Scientist: The target is a HAD family hydrolase from Bacillota, and the site poses a mixed chemical problem. A greasy strand lies beside a helix with histidine and polar side chains, and the loops around them carry both acids and bases. A nanobody has to cover the grease without stranding the charges. Numbering runs straight along each chain.

Target: MRKKVVIFDWGDTVMRDFSEFSGPMVDWPRVEIIDGIEESLALISSQFITCLASNAGNSNAELMGLALERVGIRGYFTHLFTSKELGYNKPDSNFFKEIISRIGVNPSECIMIGNDYERDIVSSKMAGMETILYTEKRIEEPKQLADFVIRSMNDLIHLLNTWGD

Starting nanobody: QVQLAESGGGLVQAGGSLRLSCAASGRAVRWVRMGWFRQAPGKERDFVAGINIKGGRTYYADSVKGRFTITRDNYKNTLYLQMDSLKPEDTAVYYCKGVAVDSETREVLEVWGQGTLVTVSS

Modelled complex:
Amino acid sequence: MRKKVVIFDWGDTVMRDFSEFSGPMVDWPRVEIIDGIEESLALISSQFITCLASNAGNSNAELMGLALERVGIRGYFTHLFTSKELGYNKPDSNFFKEIISRIGVNPSECIMIGNDYERDIVSSKMAGMETILYTEKRIEEPKQLADFVIRSMNDLIHLLNTWGD
Amino acid sequence: QVQLAESGGGLVQAGGSLRLSCAASGRAVRWVRMGWFRQAPGKERDFVAGINIKGGRTYYADSVKGRFTITRDNYKNTLYLQMDSLKPEDTAVYYCKGVAVDSETREVLEVWGQGTLVTVSS
């Protein structure tokens, strides 16, 4: 099945999740993107429908969008979802099923990219998606439900660039 | 470890043909895509041709389309580039590249060969 949608987790996948700050990320004293994410999004958004999907902590989709505007990457995303809009939290399988329903695609047409094995990878795989685990640390033990593991967003470009199709 | 080794480069007259080979060695991995790049003196490395392992779909730079053919022998785990109607501007070091997945960790690996020189004389 050809892939149509790439779904990203937000914290520590697209934007750095600083544990020392509280409240909505848009209001933090400092926001940062993950190294290489903007270049990856530029390529991926030209080839795929791009979605950002996060458990709601202190943000809803509107506040998440404003945080993305602070770092200049809002325009790379077609869809923004949080648990507040979806009514479910990761790792509840209904989180990804609701996204699939709203976009109007099959789970086999989706790729999920995230840094949390249980919340992002296991749950999206159980929903029938292809999975990419992003981790800056070397993996010491196998992550069986991660179809791919990348340690740099440059590896994402290498993996998903289909040479034009 | 995983290695790619190119062979088949050399000196050829304009209008001639060469066939490059790229052999994989070392530990077994699952290849996702493989391709050829080239670097002329003083220039950046440019895409030439690529193949997606699943499905076998091929891709070509406009400058070589119709003249070059990429193929892969799954049995020998060898990538080929047939270069026909060679021109002096095809002179470059040709590199084999692969994107592979470690069978144990699922980590994505980018692997480059050492290169083979192709010289096309007028």

Colleague: Every gain, loss or tie I report is a computed estimate, and the structures are modelled too; none of it is measured.

Scientist: The first design puts asparagine in place of Arg33, leucine in place of Val101 and aspartate in place of Glu107. In CDR1, the Arg33 side chain hydrogen-bonds to the backbone of target His158, Leu159 and Asn161 and packs on target Trp163. In CDR3, Val101 sits on target Phe148, and Glu107 packs on and salt-bridges target Arg151. Is binding enhanced?

Colleague: No, it is predicted to be greatly diminished. The model settles on no clear pose, so the contacts can't say which edit is to blame. The starting design remains the running best.

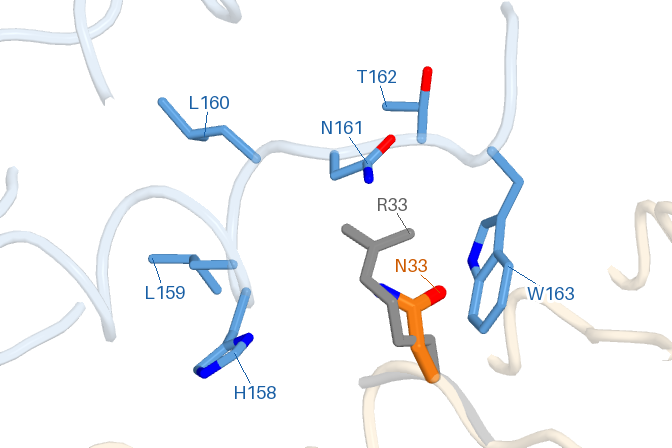
Asparagine in place of Arg33, laid onto the earlier design's pose, with the old side chain gray, the new one orange and target residues His158, Leu159, Leu160, Asn161, Thr162 and Trp163 blue. Only one of the repeated predictions is pictured each time, with dashes for its possible hydrogen bonds; a bond that most other predictions lack is treated as absent in the text.

Scientist: Next come leucine in place of Arg33, methionine in place of Tyr59 and methionine in place of Thr105. Tyr59, in CDR2, packs on target Thr162 and Trp163; Thr105, in CDR3, only grazes target Val149. How would you describe the impact?

Colleague: Negligible, most likely, on the predictions. Leu33 packs on target Asn161 and Thr162, and Met105 reaches Ile139, Glu141 and Pro142. Met59 has no lasting contact, and framework Phe47 loses Trp163. The new hydrophobic contacts may offset the lost ones. The running best is unchanged.

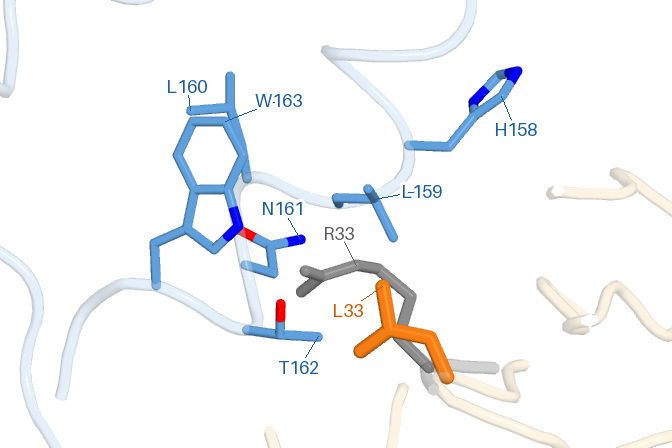
Leucine in place of Arg33, near target His158, Leu159, Leu160, Asn161, Thr162 and Trp163.

Scientist: This design has glutamate in place of Arg33, isoleucine in place of Val99 and tryptophan in place of Glu104. Val99 packs on target His158, and Glu104 hardly meets target Pro142; both are in CDR3. Stronger binder, weaker binder or no change?

Colleague: Stronger binder, by prediction. Trp104 now packs on Pro142, Ile99 keeps His158, and Glu33 hydrogen-bonds to and packs on Asn161. The Asn52 side chain gains a hydrogen bond to the backbone of Asn161, while Phe47 and Tyr59 lose Trp163. A large aromatic probably suits proline better than a charged side chain does, though no edit is isolated. All three carry forward.

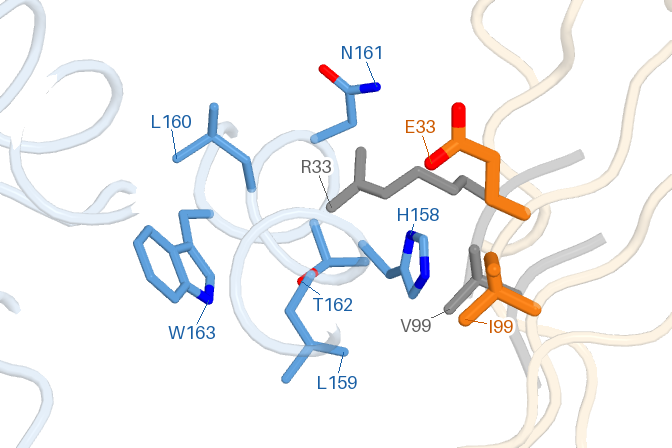
Glutamate in place of Arg33 and isoleucine in place of Val99, near target His158, Leu159, Leu160, Asn161, Thr162 and Trp163.

Scientist: Now tryptophan in place of Arg30, methionine in place of Trp104 and tyrosine in place of Val108. Arg30, in CDR1, just grazes target Asp147 and Phe148. Val108, in CDR3, packs on target Phe148, Ile150 and Leu159, and its backbone hydrogen-bonds with that of Val149. Does this strengthen, weaken or preserve binding?

Colleague: It weakens it, by this computed estimate, and by a wide margin. No dependable pose emerges. Tyrosine may be too bulky and polar for valine's hydrophobic place, but the other edits could share the blame. The running best stands.

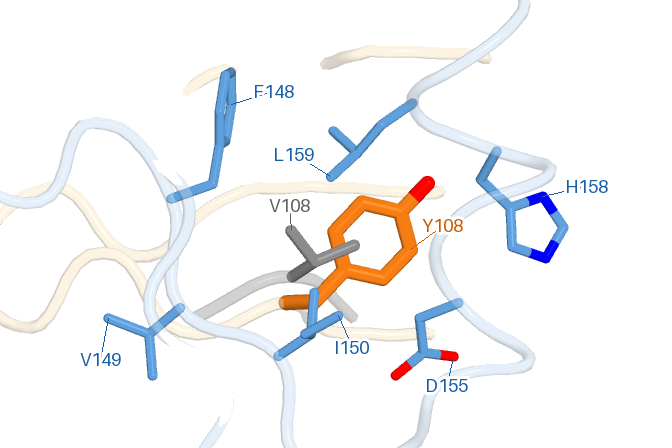
Tyrosine in place of Val108, near target Phe148, Val149, Ile150, Asp155, His158 and Leu159.

Scientist: Two CDR2 edits follow: arginine in place of Asn52 and leucine in place of Tyr59. The Asn52 side chain hydrogen-bonds to the backbone of target Asn161, and Tyr59 hydrogen-bonds to the same residue. Is binding compromised?

Colleague: No, it is predicted to stay about the same. Arg52 keeps the backbone hydrogen bond, packs on Asn161 and salt-bridges target Asp165. Leu59 holds nothing steadily, and Glu33 stops packing on Asn161. Binder Arg106 adds a hydrogen bond to the backbone of Gln144 and packs on Asp147. The new charge pairing may make up for the lost tyrosine contact. Neither edit is kept.

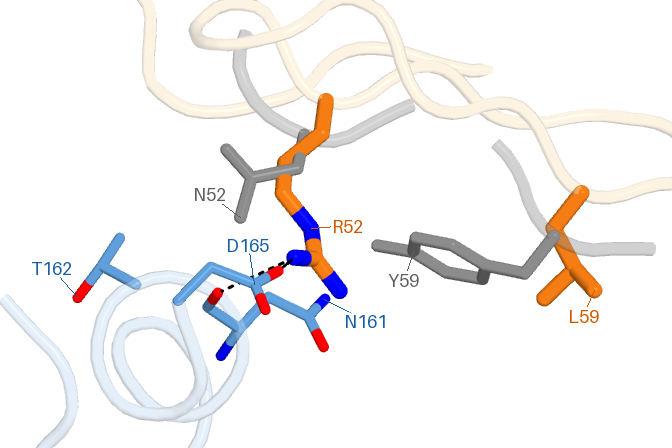
Arginine in place of Asn52 and leucine in place of Tyr59, near target Asn161, Thr162 and Asp165.

Scientist: Next, tryptophan in place of Asn52, phenylalanine in place of Trp104 and leucine in place of Glu110. Glu110, in CDR3, hydrogen-bonds to and packs on target His158. Is binding enhanced?

Colleague: No, diminished, the predictions say. Trp52 packs on Asn161 without the hydrogen bond, Phe104 still covers Pro142, and Leu110 scarcely meets His158. Glu33 also stops packing on Asn161. The contacts don't single out a cause. The running best holds.

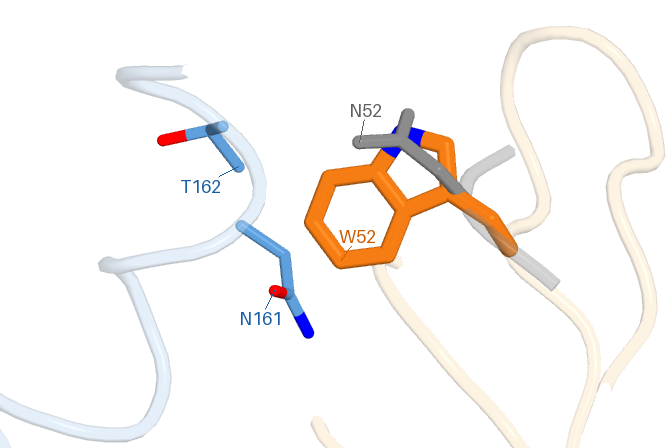
Tryptophan in place of Asn52, near target Asn161 and Thr162.

Scientist: Then leucine in place of Ile53, valine in place of Ile99 and asparagine in place of Arg106. Ile53, in CDR2, has no steady contact. The Arg106 side chain, in CDR3, hydrogen-bonds to the backbone of target Ala146 and packs on Phe148, while its backbone pairs with that of Val149. What is the impact?

Colleague: Negligible, most likely, as modelled. Val99 stays on His158 and Leu53 still touches nothing steadily. Asn106 keeps both kinds of hydrogen bond and packs on Asp147 instead of Phe148, while Glu33 stops packing on Asn161. Asparagine is still polar enough to hydrogen-bond, which may be why little changes. The running best stays put.

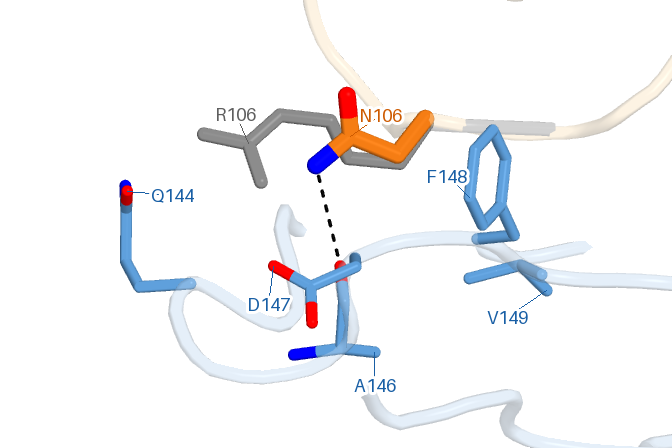
Asparagine in place of Arg106, near target Gln144, Ala146, Asp147, Phe148 and Val149.

Scientist: This design carries glutamine in place of Val32, isoleucine in place of Val101 and glutamine in place of Thr105. Val32, in CDR1, slightly touches target Thr162; Val101 packs on Phe148 and Thr105 on Ile139. Which bin?

Colleague: Weaker binder, by prediction. Ile101 and Gln105 keep their partners, but Gln32 has none. Glu33 loses its packing on Asn161 and Asn52 its hydrogen bond there, while Arg106 gains one to the backbone of Asp147. Glu110 also comes near target Asp155, and that like-charge approach may cost something. The edits are dropped.

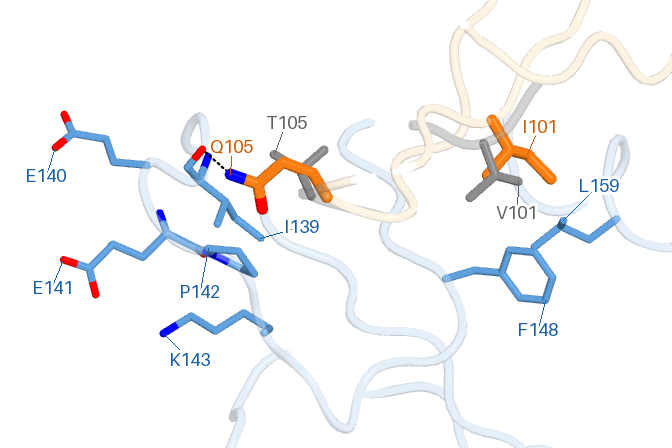
Glutamine in place of Thr105 and isoleucine in place of Val101, near target Ile139, Glu140, Glu141, Pro142, Lys143, Phe148 and Leu159.

Scientist: Now isoleucine in place of Val32 with arginine in place of Asn52. As before, Val32 slightly touches Thr162 and Asn52 hydrogen-bonds to the backbone of Asn161. What is your best estimate?

Colleague: It strengthens binding, by this computed estimate. Ile32 lightly touches His158, Leu159 and Thr162, and Arg52 packs on Asn161 without the hydrogen bond. Arg106 adds the backbone of Gln144 and packing on Asp147, while Glu33 loses its hold on Asn161. Isoleucine's extra hydrophobic surface may help, but the pair isn't separated. Both edits join the running best.

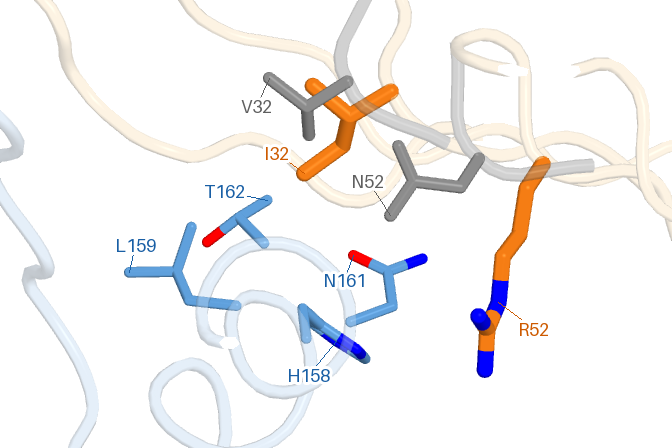
Arginine in place of Asn52 and isoleucine in place of Val32, near target His158, Leu159, Asn161 and Thr162.

Scientist: Next, serine in place of Ile99 and tryptophan in place of Val108. Ile99 packs on His158; Val108 packs on Phe148, Ile150 and Leu159 and pairs with the backbone of Val149. Is binding compromised?

Colleague: Yes, severely, according to the predictions. The pose is too uncertain to read. Tryptophan is far larger than valine and may not fit, though serine's loss of hydrophobic surface could matter as well. The running best is unchanged.

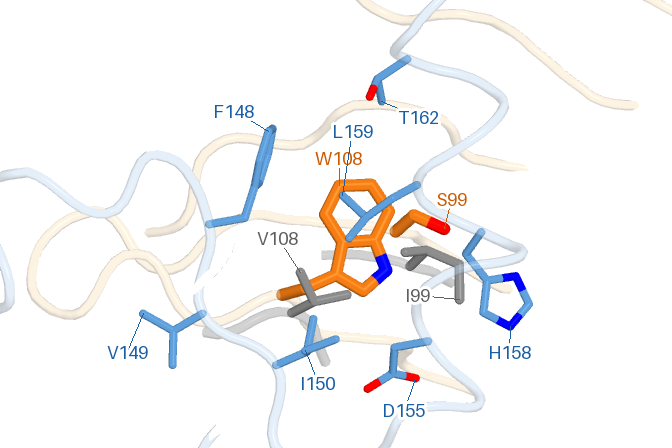
Tryptophan in place of Val108 and serine in place of Ile99, near target Phe148, Val149, Ile150, Asp155, His158, Leu159 and Thr162.

Scientist: Three edits now: valine in place of Ile32, leucine in place of Glu33 and leucine in place of Ile99. Ile32 lightly touches His158, Leu159 and Thr162, Glu33 barely meets Asn161, and Ile99 packs on His158. Is binding enhanced?

Colleague: No, it is predicted to be much diminished. Val32 packs on Phe148, Leu33 on Trp163, and Leu99 on His158 and Leu159. Phe47 regains Trp163, Tyr59 packs on Thr162, and Arg57 salt-bridges Asp165. Arg52 loses Asn161, and Arg106 loses Asp147 and the backbone of Gln144. With so many contacts gained, the list doesn't explain the size of the drop. Nothing is kept.

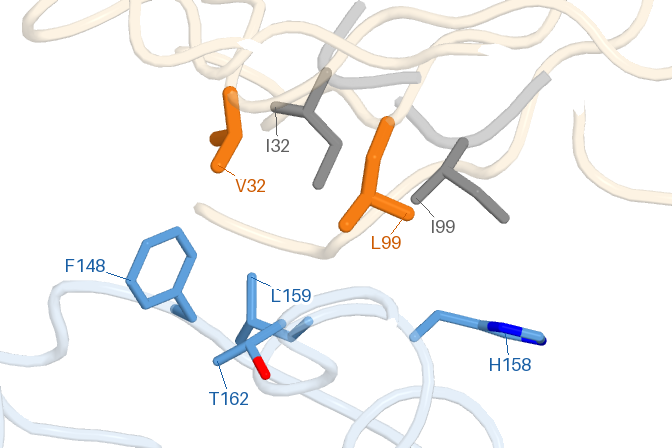
Valine in place of Ile32 and leucine in place of Ile99, near target Phe148, His158, Leu159 and Thr162.

Scientist: What about methionine in place of Ile32, leucine in place of Val108 and glutamine in place of Glu110? Ile32 and Val108 have the contacts already described, and Glu110 hydrogen-bonds to His158.

Colleague: Negative, most likely, on the computed ranking. Met32 packs on Leu159, and Gln110 hydrogen-bonds to Asp155 and His158. Leu108 keeps its backbone pairing and packs on Ile150, Asp155, His158 and Leu159, but leaves Phe148. Losing that aromatic contact may hurt, though the edits aren't separated. The running best stays.

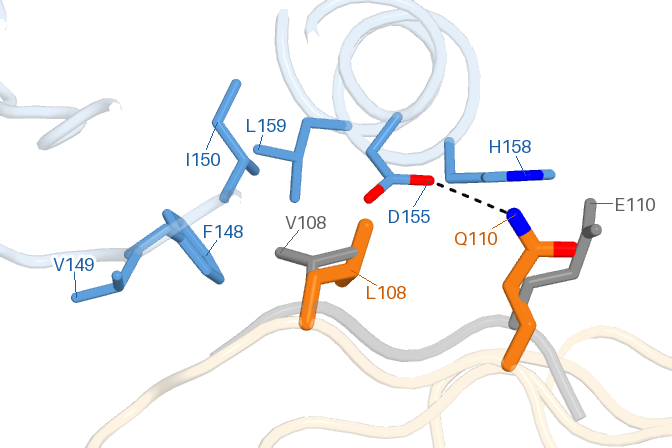
Leucine in place of Val108 and glutamine in place of Glu110, near target Phe148, Val149, Ile150, Asp155, His158 and Leu159.

Scientist: Now lysine in place of Arg106, aspartate in place of Glu107 and glutamine in place of Glu110. The Arg106 side chain hydrogen-bonds to the backbone of Gln144 and Ala146 and packs on Asp147; Glu107 packs on and salt-bridges Arg151; Glu110 hydrogen-bonds to His158. Which bin?

Colleague: Weaker binder, by a large predicted margin. Lys106 keeps the backbone pairing with Val149 and packs on Asp147 and Phe148, but loses its side-chain hydrogen bonds. Asp107 keeps only the salt bridge, Gln110 switches to Asp155, and Thr105 leaves Ile139. Aspartate is shorter than glutamate, so it may cover Arg151 less well. The running best holds.

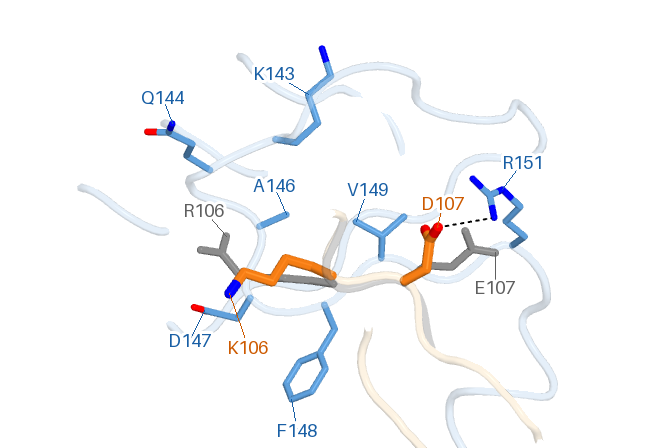
Lysine in place of Arg106 and aspartate in place of Glu107, near target Lys143, Gln144, Ala146, Asp147, Phe148, Val149 and Arg151.

Scientist: Then phenylalanine in place of Ile99 and glutamate in place of Arg106, with Ile99 on His158 and Arg106 beside Asp147 as before. Strengthens, weakens or preserves?

Colleague: Weakens, by this modelled estimate, and heavily. No trustworthy pose comes out. Glutamate would bring a negative charge towards Asp147, a plausible penalty, but phenylalanine may contribute. Neither is kept.

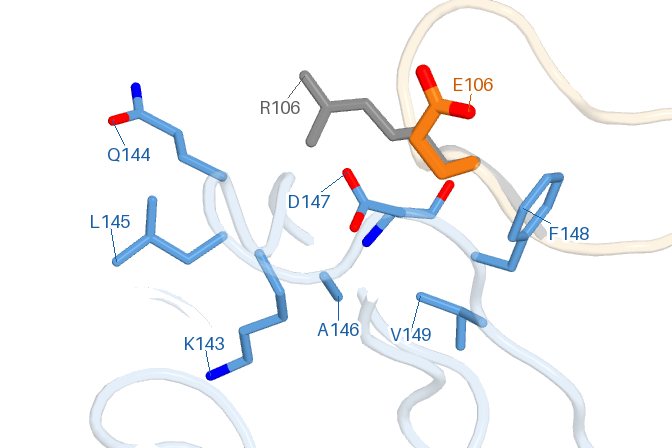
Glutamate in place of Arg106, near target Lys143, Gln144, Leu145, Ala146, Asp147, Phe148 and Val149.

Scientist: Next, lysine in place of Arg52, leucine in place of Arg106 and leucine in place of Val108. Arg52 packs on Asn161; the other two hold the contacts already given. Is binding compromised?

Colleague: Yes, badly, by prediction, and again the pose is unclear. Leucine's side chain cannot hydrogen-bond as Arg106 does, which may be part of it. The running best is unchanged.

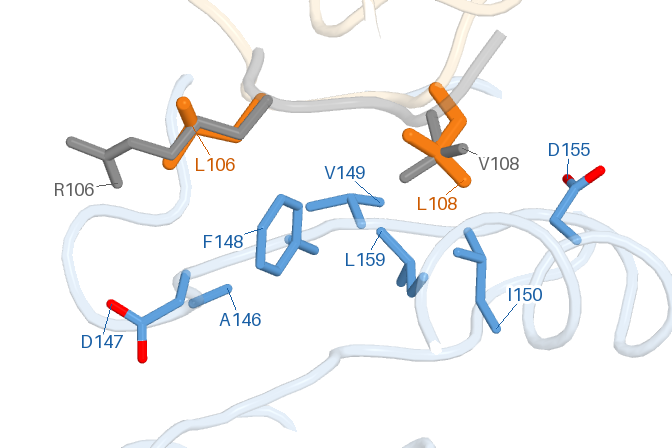
Leucine in place of Val108 and leucine in place of Arg106, near target Ala146, Asp147, Phe148, Val149, Ile150, Asp155 and Leu159.

Scientist: This one has proline in place of Ala28, tyrosine in place of Arg52 and arginine in place of Lys97. Ala28, in CDR1, has no steady contact, Arg52 packs on Asn161, and Lys97, in CDR3, barely meets His158. Is binding enhanced?

Colleague: Yes, enhanced, by prediction. Tyr52 both packs on and hydrogen-bonds to Asn161. Pro28 and Arg97 gain nothing steady, and Glu110 loses its hydrogen bond to His158. Tyrosine's mix of aromatic ring and polar hydroxyl may suit Asn161, though it isn't tested alone. All three edits carry forward.

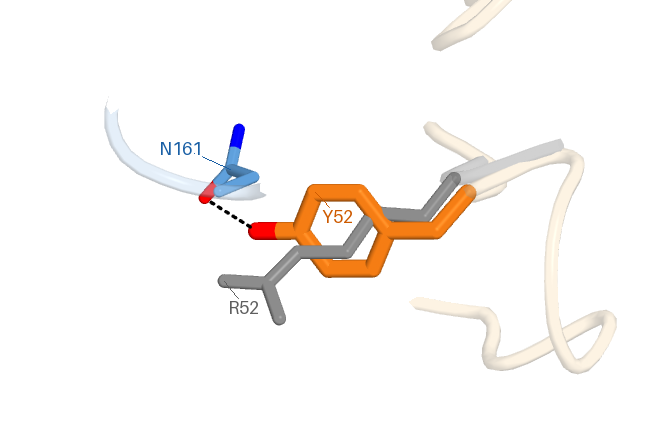
Tyrosine in place of Arg52, near target Asn161.

Scientist: Where does that leave the running best?

Colleague: That last design is the best overall, predicted to bind far more strongly than the start, with moderate confidence in its modelled interface.

Final design: QVQLAESGGGLVQAGGSLRLSCAASGRPVRWIEMGWFRQAPGKERDFVAGIYIKGGRTYYADSVKGRFTITRDNYKNTLYLQMDSLKPEDTAVYYCRGIAVDSWTREVLEVWGQGTLVTVSS

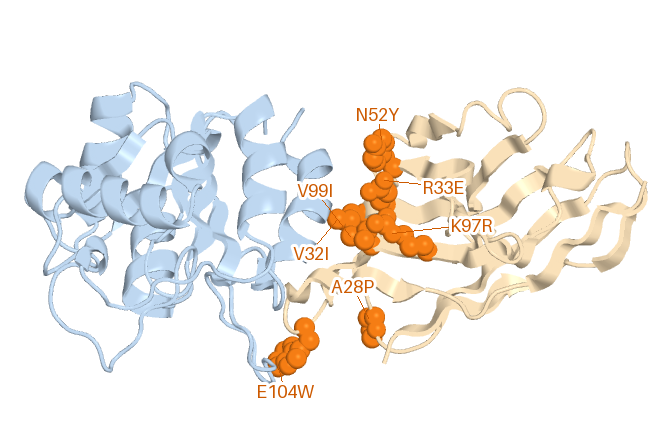
The whole final complex, with the target pale blue, the binder pale orange and the side chains that differ from the start as orange spheres.

Scientist: So what does this target want from a binder?

Colleague: The predictions favor a CDR3 that carries most of the interface. Position 108 wants a compact hydrophobic side chain: valine covers Phe148, Ile150 and Leu159, and every design with tyrosine, tryptophan or leucine there ranks lower. Val101 adds cover on Phe148. Position 106 wants a polar side chain that hydrogen-bonds to the loop backbone; arginine serves, asparagine seems tolerated, and lysine, glutamate and leucine appear only in sharply weaker designs. Glu107 suits Arg151, and aspartate is best avoided.

At position 99, isoleucine or valine suits His158, while serine, leucine and phenylalanine appear only in losing designs. Tryptophan at 104 is favored over Pro142. Thr105 packs on Ile139, though methionine there comes with no loss. In CDR2, tyrosine at 52 looks best for Asn161, with arginine workable and tryptophan or lysine doubtful.

Most edits come in groups, so these are leanings rather than rules. Position 110 stays unresolved: its replacements all sit in weaker designs, yet the best design gives up Glu110's hydrogen bond.